The target is the protein DltD from Bacillaceae.

Target sequence: MIDIISESAESQLVHHYCLLTQNNRYDLSIAFSSHFYGKSMVTSIQSSKMALLCLEDIHSEHYWAPKLGIADEDISEIQTFFSMVLQSKHICEL

Starting binder: SSLAERLVEELLERLRARGAVTVEEAKAVLREFIAENAEAFERAAIEKFGGGDLSPERRRAKLQMFILLPKLKAGQYLEQRERELAAAQ

Computed backbone of the complex, before any changes:
């Protein structure tokens, strides 16, 4: 038996990026919400995988690269991209 | 200082001069500034990330990646303005 002890709803912008590295193409979606524990939800459409990432997590490529299906040769370029988009709560609204 | 740094400084100066305090106000300034300086932004992207012999597709991708920089700086500006307004309460 399941009881609902709280409910909330929100509207949020989801940014869809088509990234082109020297080796591959990645289609990633990024959304922020306070319900994501202060992190952004990064989703790979191609692999149907996701990870919750904040700026501090970009140094844990051993975690997010396999989780998002990012090839080893692309880690540096994707890490640079994450360093830009995970720095400000307002970047997705601008 | 690099071309990218000068562009960011100029953007921030315009944001302050306009008295921008909301996302919509900052977005308007950012849109105008990027449009007025499109060629300079493209040169700055090439200077920062390289790519003199890139295909048009790759060059456009570098510009799209670079445009995140002025958006980031405008966002940081808005966060600072929010703190200043809260402190004035």
């Amino acid at each position: 038996m399941i009881d609902i002890i709280s409910e909330s709803a929100e509207s949020q912008l989801v940014h869809h990026y088509c990234l082109l590295t020297q080796n591959n193409r990645y289609d990633l979606s990024i959304a922020f919400s306070s319900h994501f524990y202060g992190k952004s939800m990064v989703t790979s459409i191609q692999s149907s995988k996701m990870a919750l990432l904040c700026l501090e997590d970009i140094h844990s490529e051993h975690y997010w690269a396999p989780k998002l299906g990012i090839a080893d040769e692309d880690i540096s370029e994707i890490q640079t991209f994450f360093s830009m988009v995970l720095q400000s709560k307002h970047i997705c609204e601008l | 200082s690099s071309l990218a740094e000068r562009l960011v400084e100029e953007l921030l100066e315009r944001l302050r001069a306009r008295g921008a305090v909301t996302v919509e106000e900052a977005k308007a300034v950012l849109r105008e500034f990027i449009a007025e300086n499109a060629e300079a932004f493209e040169r700055a992207a090439i200077e920062k990330f390289g790519g003199g012999d890139l295909s048009p597709e790759r060059r456009r991708a570098k510009l799209q990646m670079f445009i995140l920089l002025p958006k980031l700086k405008a966002g940081q500006y808005l966060e600072q303005r929010e703190r200043e307004l809260a402190a004035a309460q």

All structures and binding effects described here were predicted by computation, not measured.

## Variant 1

The binder changes L68→A + E79→P + E82→K gave a variant far inferior to the start by the score. It could not be placed confidently on the target. All three positions lie in the binder's fourth helix: L68 had rested against target F81, M84 and V85, E79 had hydrogen-bonded to target S88 and the K89 backbone, and E82 had formed a salt bridge with target K89. Lost hydrophobic bulk, a helix-breaking proline and a reversed charge could each have hurt. The start remained the reference, the best design so far.

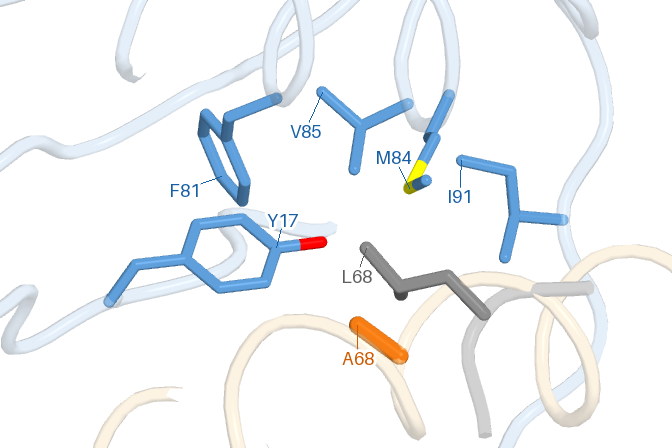
L68→A near target F81, M84 and V85, with the old side chain gray, the new one orange and target residues blue. These views use one predicted model apiece and draw its polar contacts as dashes; only those that persist from model to model count as bonds in the text.

## Variant 2

L68→V + K71→F was also far inferior by the score, and its binding mode was uncertain. Binder K71 had lain against target I91 and L94. Both replacements were hydrophobic, but valine may have been too short, or phenylalanine too rigid to replace a flexible lysine.

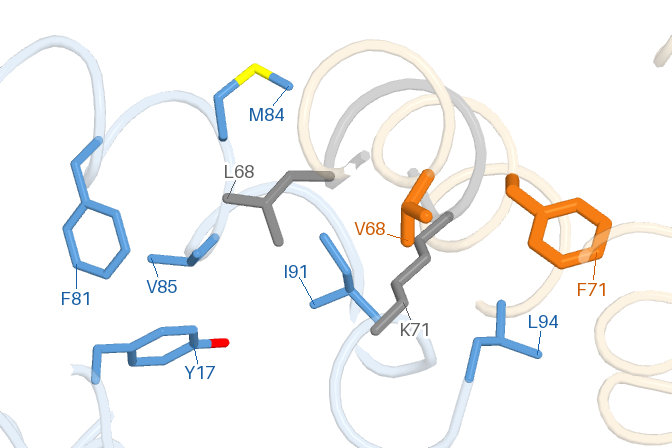
L68→V + K71→F laid onto the earlier design's pose, near target F81, M84, I91 and L94.

## Variant 3

By the score, R58→K + L68→A was inferior to the reference. Again no reliable complex emerged. Binder R58 had touched target L20 and hydrogen-bonded to the T21 backbone. Lysine kept its charge, whereas alanine removed most of L68's hydrophobic surface, making that the likelier cause.

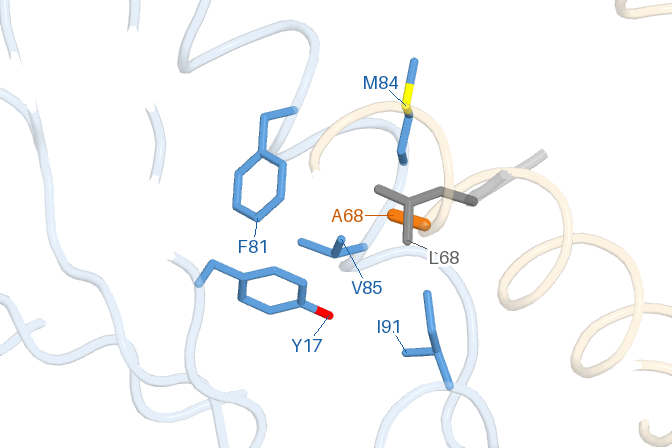
L68→A near target F81, M84 and V85.

## Variant 4

L68→F + K71→W proved far inferior by the score, with no dependable placement. Two aromatic rings may have crowded the surface that leucine and lysine had fitted, though their effects could not be separated.

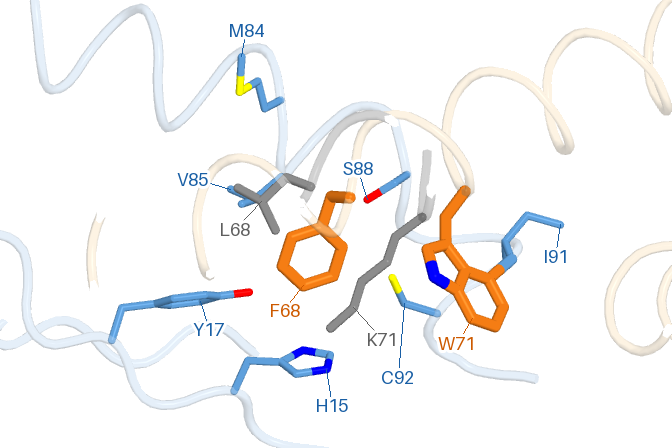
L68→F + K71→W near target Y17, M84, V85 and I91.

## Variant 5

With K27→H + R58→V + G75→N, the design was far inferior by the score. Its position on the target was unresolved. Binder K27, in the second helix, had grazed target E93 and L94, while G75 had sat near target S88, H90 and L94. Glycine may have left no room for a side chain, but the other changes could also have contributed.

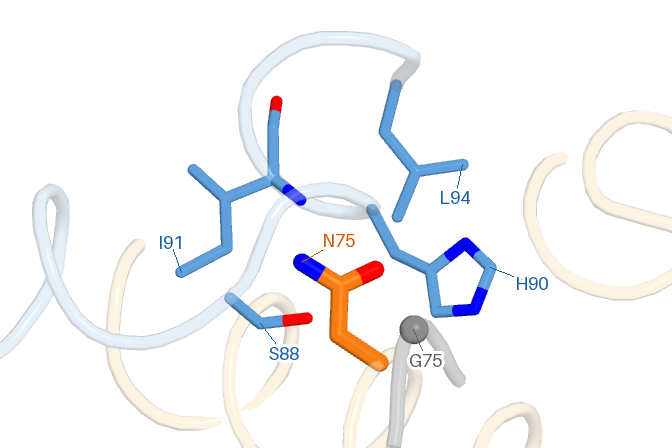
G75→N near target S88, H90, I91 and L94.

## Variant 6

L72→M + Q76→L was superior by the score and became the reference. Binder L72 had contacted target Q87; the longer, flexible methionine reached M84 as well. L76, like the glutamine before it, only brushed target Q87 and S88. Binder G75 and K71 gained hydrogen bonds to target S88 and the L94 backbone, respectively, while R58 lost its bond to target T21. The pair may have seated the helix more closely.

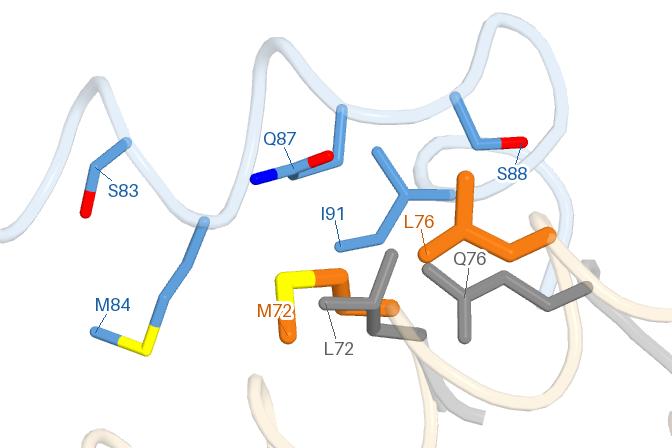
L72→M + Q76→L near target M84, Q87 and S88.

## Variant 7

The single change L76→E was inferior by the score. Glutamate lay against target Q87 and hydrogen-bonded to it, where leucine had hardly touched, so the contacts did not explain the result. One possibility is that the bond failed to repay the cost of drawing a charge out of water.

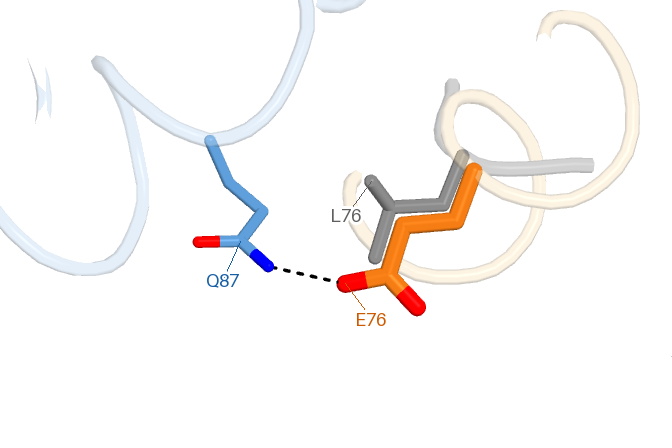
L76→E beside target Q87.

## Variant 8

R58→K + E79→D was level with the reference by the score and was not kept. Lysine lost the binder's faint contact with target L20. The shorter aspartate retained the hydrogen bond to target S88 and exchanged one with the K89 backbone for one with H90, suggesting that either acid could serve this polar loop.

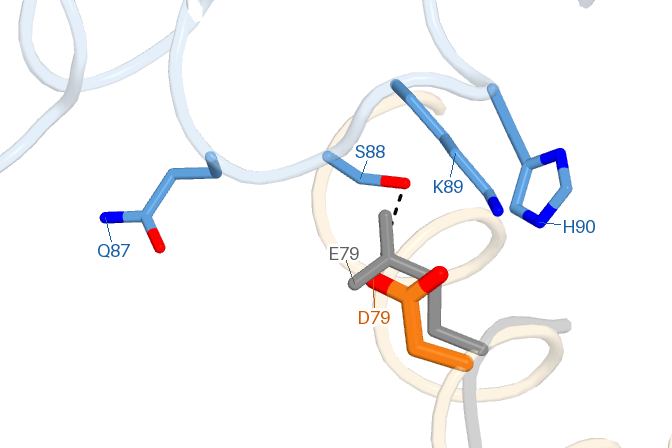
E79→D near target S88, K89 and H90.

## Variant 9

Combining I46→L + M72→L + L76→E made the design far inferior by the score, without a trustworthy pose. Binder I46, in the third helix, had made no lasting target contact. Glutamate at 76 had already been unfavorable alone, and giving up methionine's reach to target M84 may have compounded the loss.

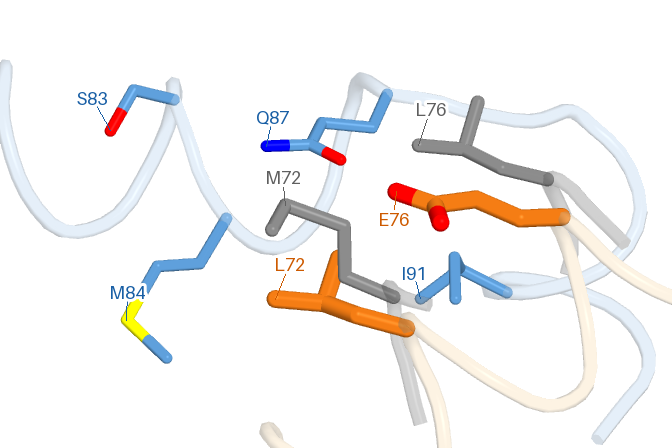
M72→L + L76→E near target M84, Q87 and I91.

## Variant 10

A38→P + P70→M + E79→D was superior by the score, and all three changes were carried forward. Binder positions 38 and 70 had no persistent target contact before or after, and D79 kept the bond to target S88. Binder V23 and K27 gained contact with target L94, while M65 lost target F81. Removing a proline from the fourth helix may have steadied it, but no change was tested alone.

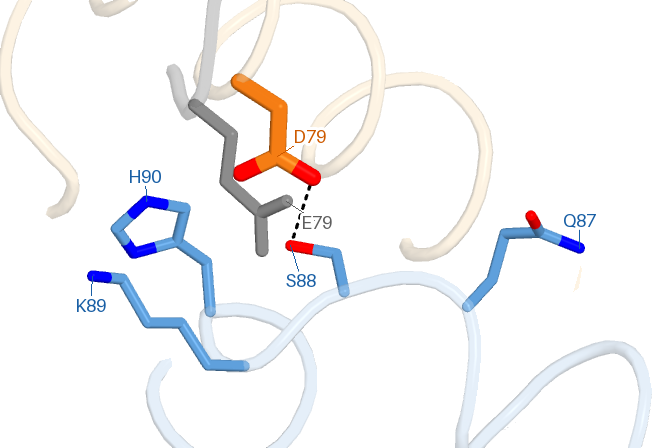
E79→D near target S88, K89 and H90.

## Variant 11

By the score, L69→Y was superior, giving a new reference. Leucine had only skimmed target M84, whereas tyrosine settled against it. Aromatic rings pair well with methionine, which plausibly outweighed binder M65 losing its contact with that same residue.

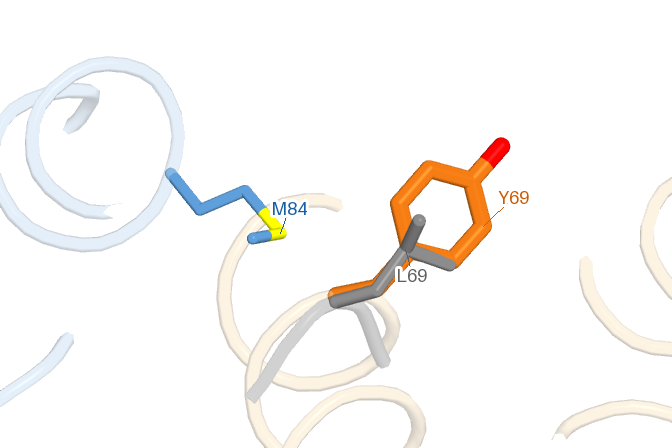
L69→Y beside target M84.

## Variant 12

R58→K alone was comparable to the reference by the score and was not adopted. The weak contact with target L20 disappeared, suggesting that it contributed little to predicted binding.

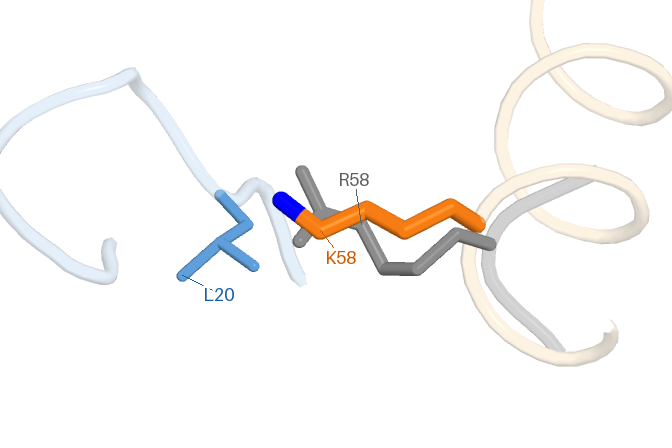
R58→K near target L20.

## Variant 13

L68→W + M72→A came out far inferior by the score, and no convincing complex was found. Binder L68 and M72 had together covered target F81, M84, V85, Q87 and I91. Enlarging one and shrinking the other probably spoiled the fit to this largely hydrophobic patch.

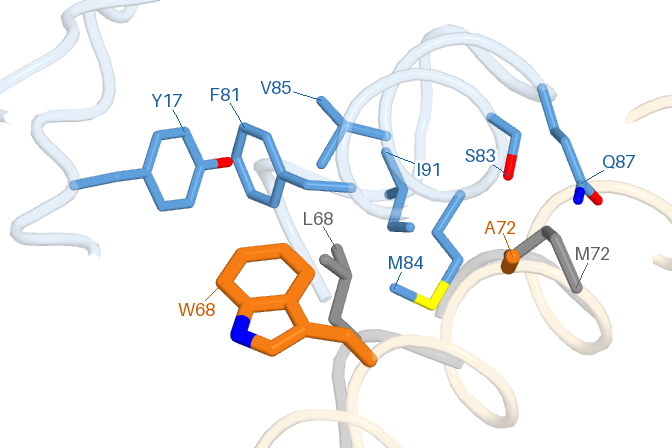
L68→W + M72→A near target F81, M84, V85, Q87 and I91.

## Variant 14

The pair R58→W + K71→A was far inferior by the score. Tryptophan merely grazed target Q22 instead of L20. Binder K71 had laid its carbon chain against target L94 and hydrogen-bonded to that residue's backbone; alanine made no such bond and scarcely reached the surface. This seemed the likelier cause, although it was not isolated.

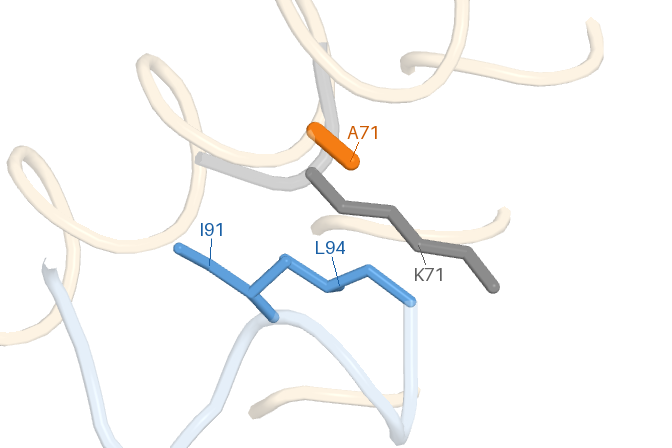
K71→A near target I91 and L94.

## Variant 15

V23→S + E42→A yielded a design superior by the score, which became the reference. In the binder's second helix, valine had leaned on target H90, E93 and L94. Serine hydrogen-bonded to H90 and E93, so its hydroxyl appeared better matched to these polar partners. Binder L76 also gained contact with target Q87. Position 42 stayed clear of the target, though an indirect contribution remained possible.

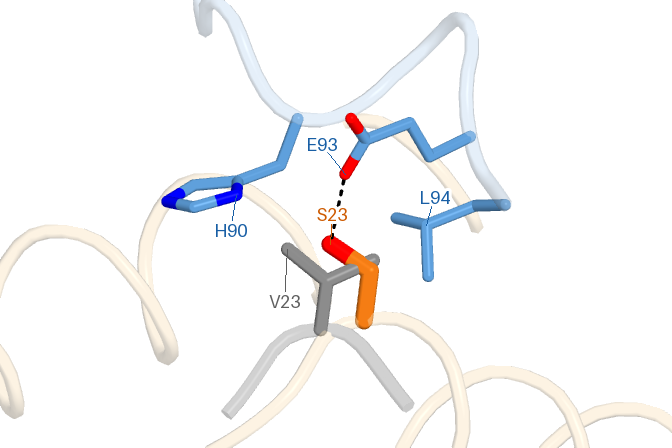
V23→S near target H90, E93 and L94.

## Variant 16

M65→N + D79→S was inferior by the score. Binder M65, back against target M84 in the reference, lost that contact as asparagine, and binder F49 lost it too. Serine at 79 gave up aspartate's hydrogen bonds to target S88 and H90. Either the hydrophobic or the polar loss could have been responsible.

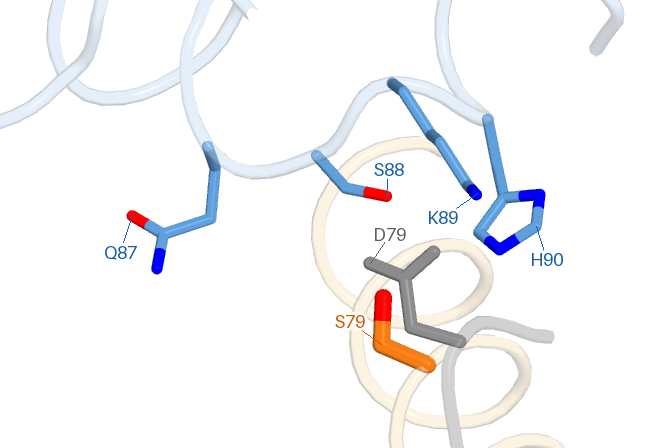
D79→S near target S88 and H90.

## Variant 17

On its own, G75→N was far inferior by the score. Glycine had hydrogen-bonded through its backbone to target S88. Asparagine instead bonded to the target H90 backbone and pressed against H90, I91 and L94, while binder M72 and L76 lost contact with target I91 and Q87, respectively. The added side chain probably displaced the helix despite making contacts of its own.

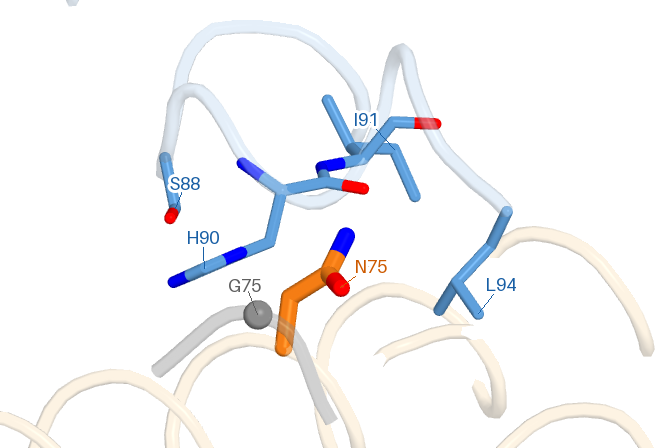
G75→N near target S88, H90, I91 and L94.

## Variant 18

By the score, A74→F + G75→T was far inferior. Phenylalanine made fuller contact with target L94 than alanine had, and threonine met target H90 and I91. However, the backbone bond to target S88 vanished, as did the bonds from binder S23 to target H90 and from binder K71 to target L94. This again suggested crowding at 75, possibly worsened by the new ring.

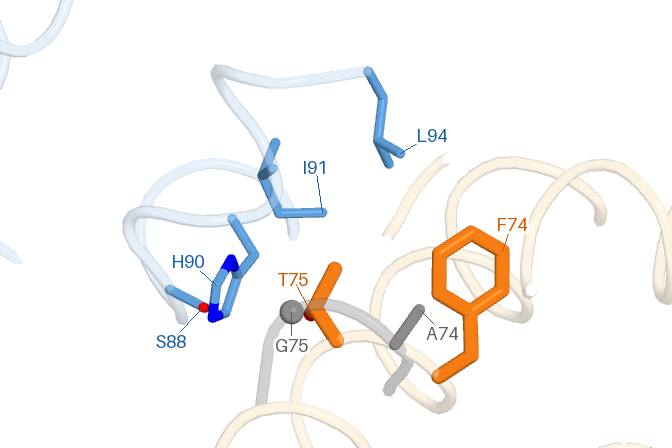
A74→F + G75→T near target S88, H90, I91 and L94.

## Variant 19

L68→Y left the design far inferior by the score. Tyrosine contacted target Y17 instead of F81, M84 and V85, and binder M72 lost target I91. The ring apparently could not occupy leucine's place, consistent with the earlier aromatic changes here.

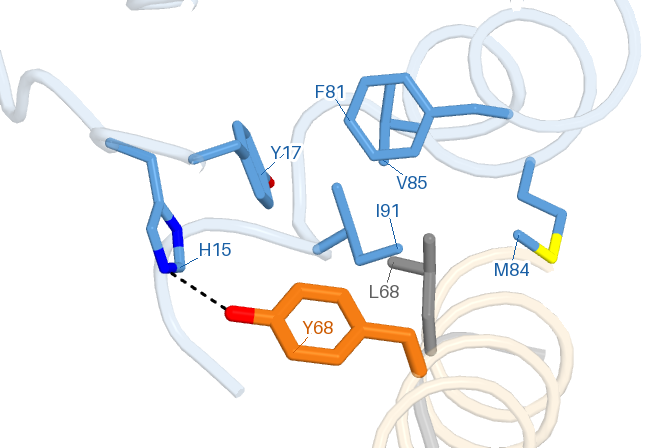
L68→Y near target Y17, F81, M84 and V85.

## What the predictions favor

Variant 15 was the best overall, far superior to the start by the score and with a confidently predicted interface. It carried V23→S + A38→P + E42→A + L69→Y + P70→M + L72→M + Q76→L + E79→D.

Final binder: SSLAERLVEELLERLRARGAVTSEEAKAVLREFIAENPEAFARAAIEKFGGGDLSPERRRAKLQMFILYMKMKAGLYLDQRERELAAAQ

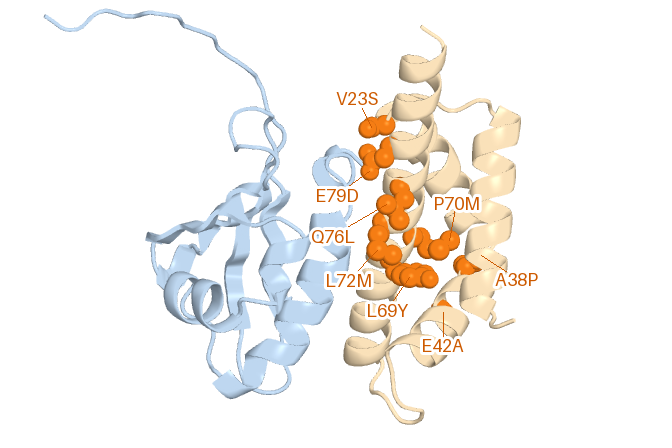
The final complex, with the target pale blue, the binder pale orange and side chains that differ from the start as orange spheres.

The predictions favored a closely fitted hydrophobic cluster over target F81, M84, V85 and I91. On the binder, that meant leucine at 68, tyrosine at 69 and methionine at 72, supported by F49 and M65. Every variant with a smaller or aromatic residue at 68 was inferior, although only tyrosine was tested alone. Glycine at 75 appeared to allow a close approach to target S88, and leucine was preferred to glutamate at 76.

Along the target's polar stretch from S88 to E93, the modelled interface used serine at binder position 23 and acids at 79 and 82, with lysine at 71 holding target L94. The predictions argued against adding a side chain at 75, resizing L68 or, less certainly, removing these polar links. Extra contacts did not improve predicted binding when they displaced the established ones.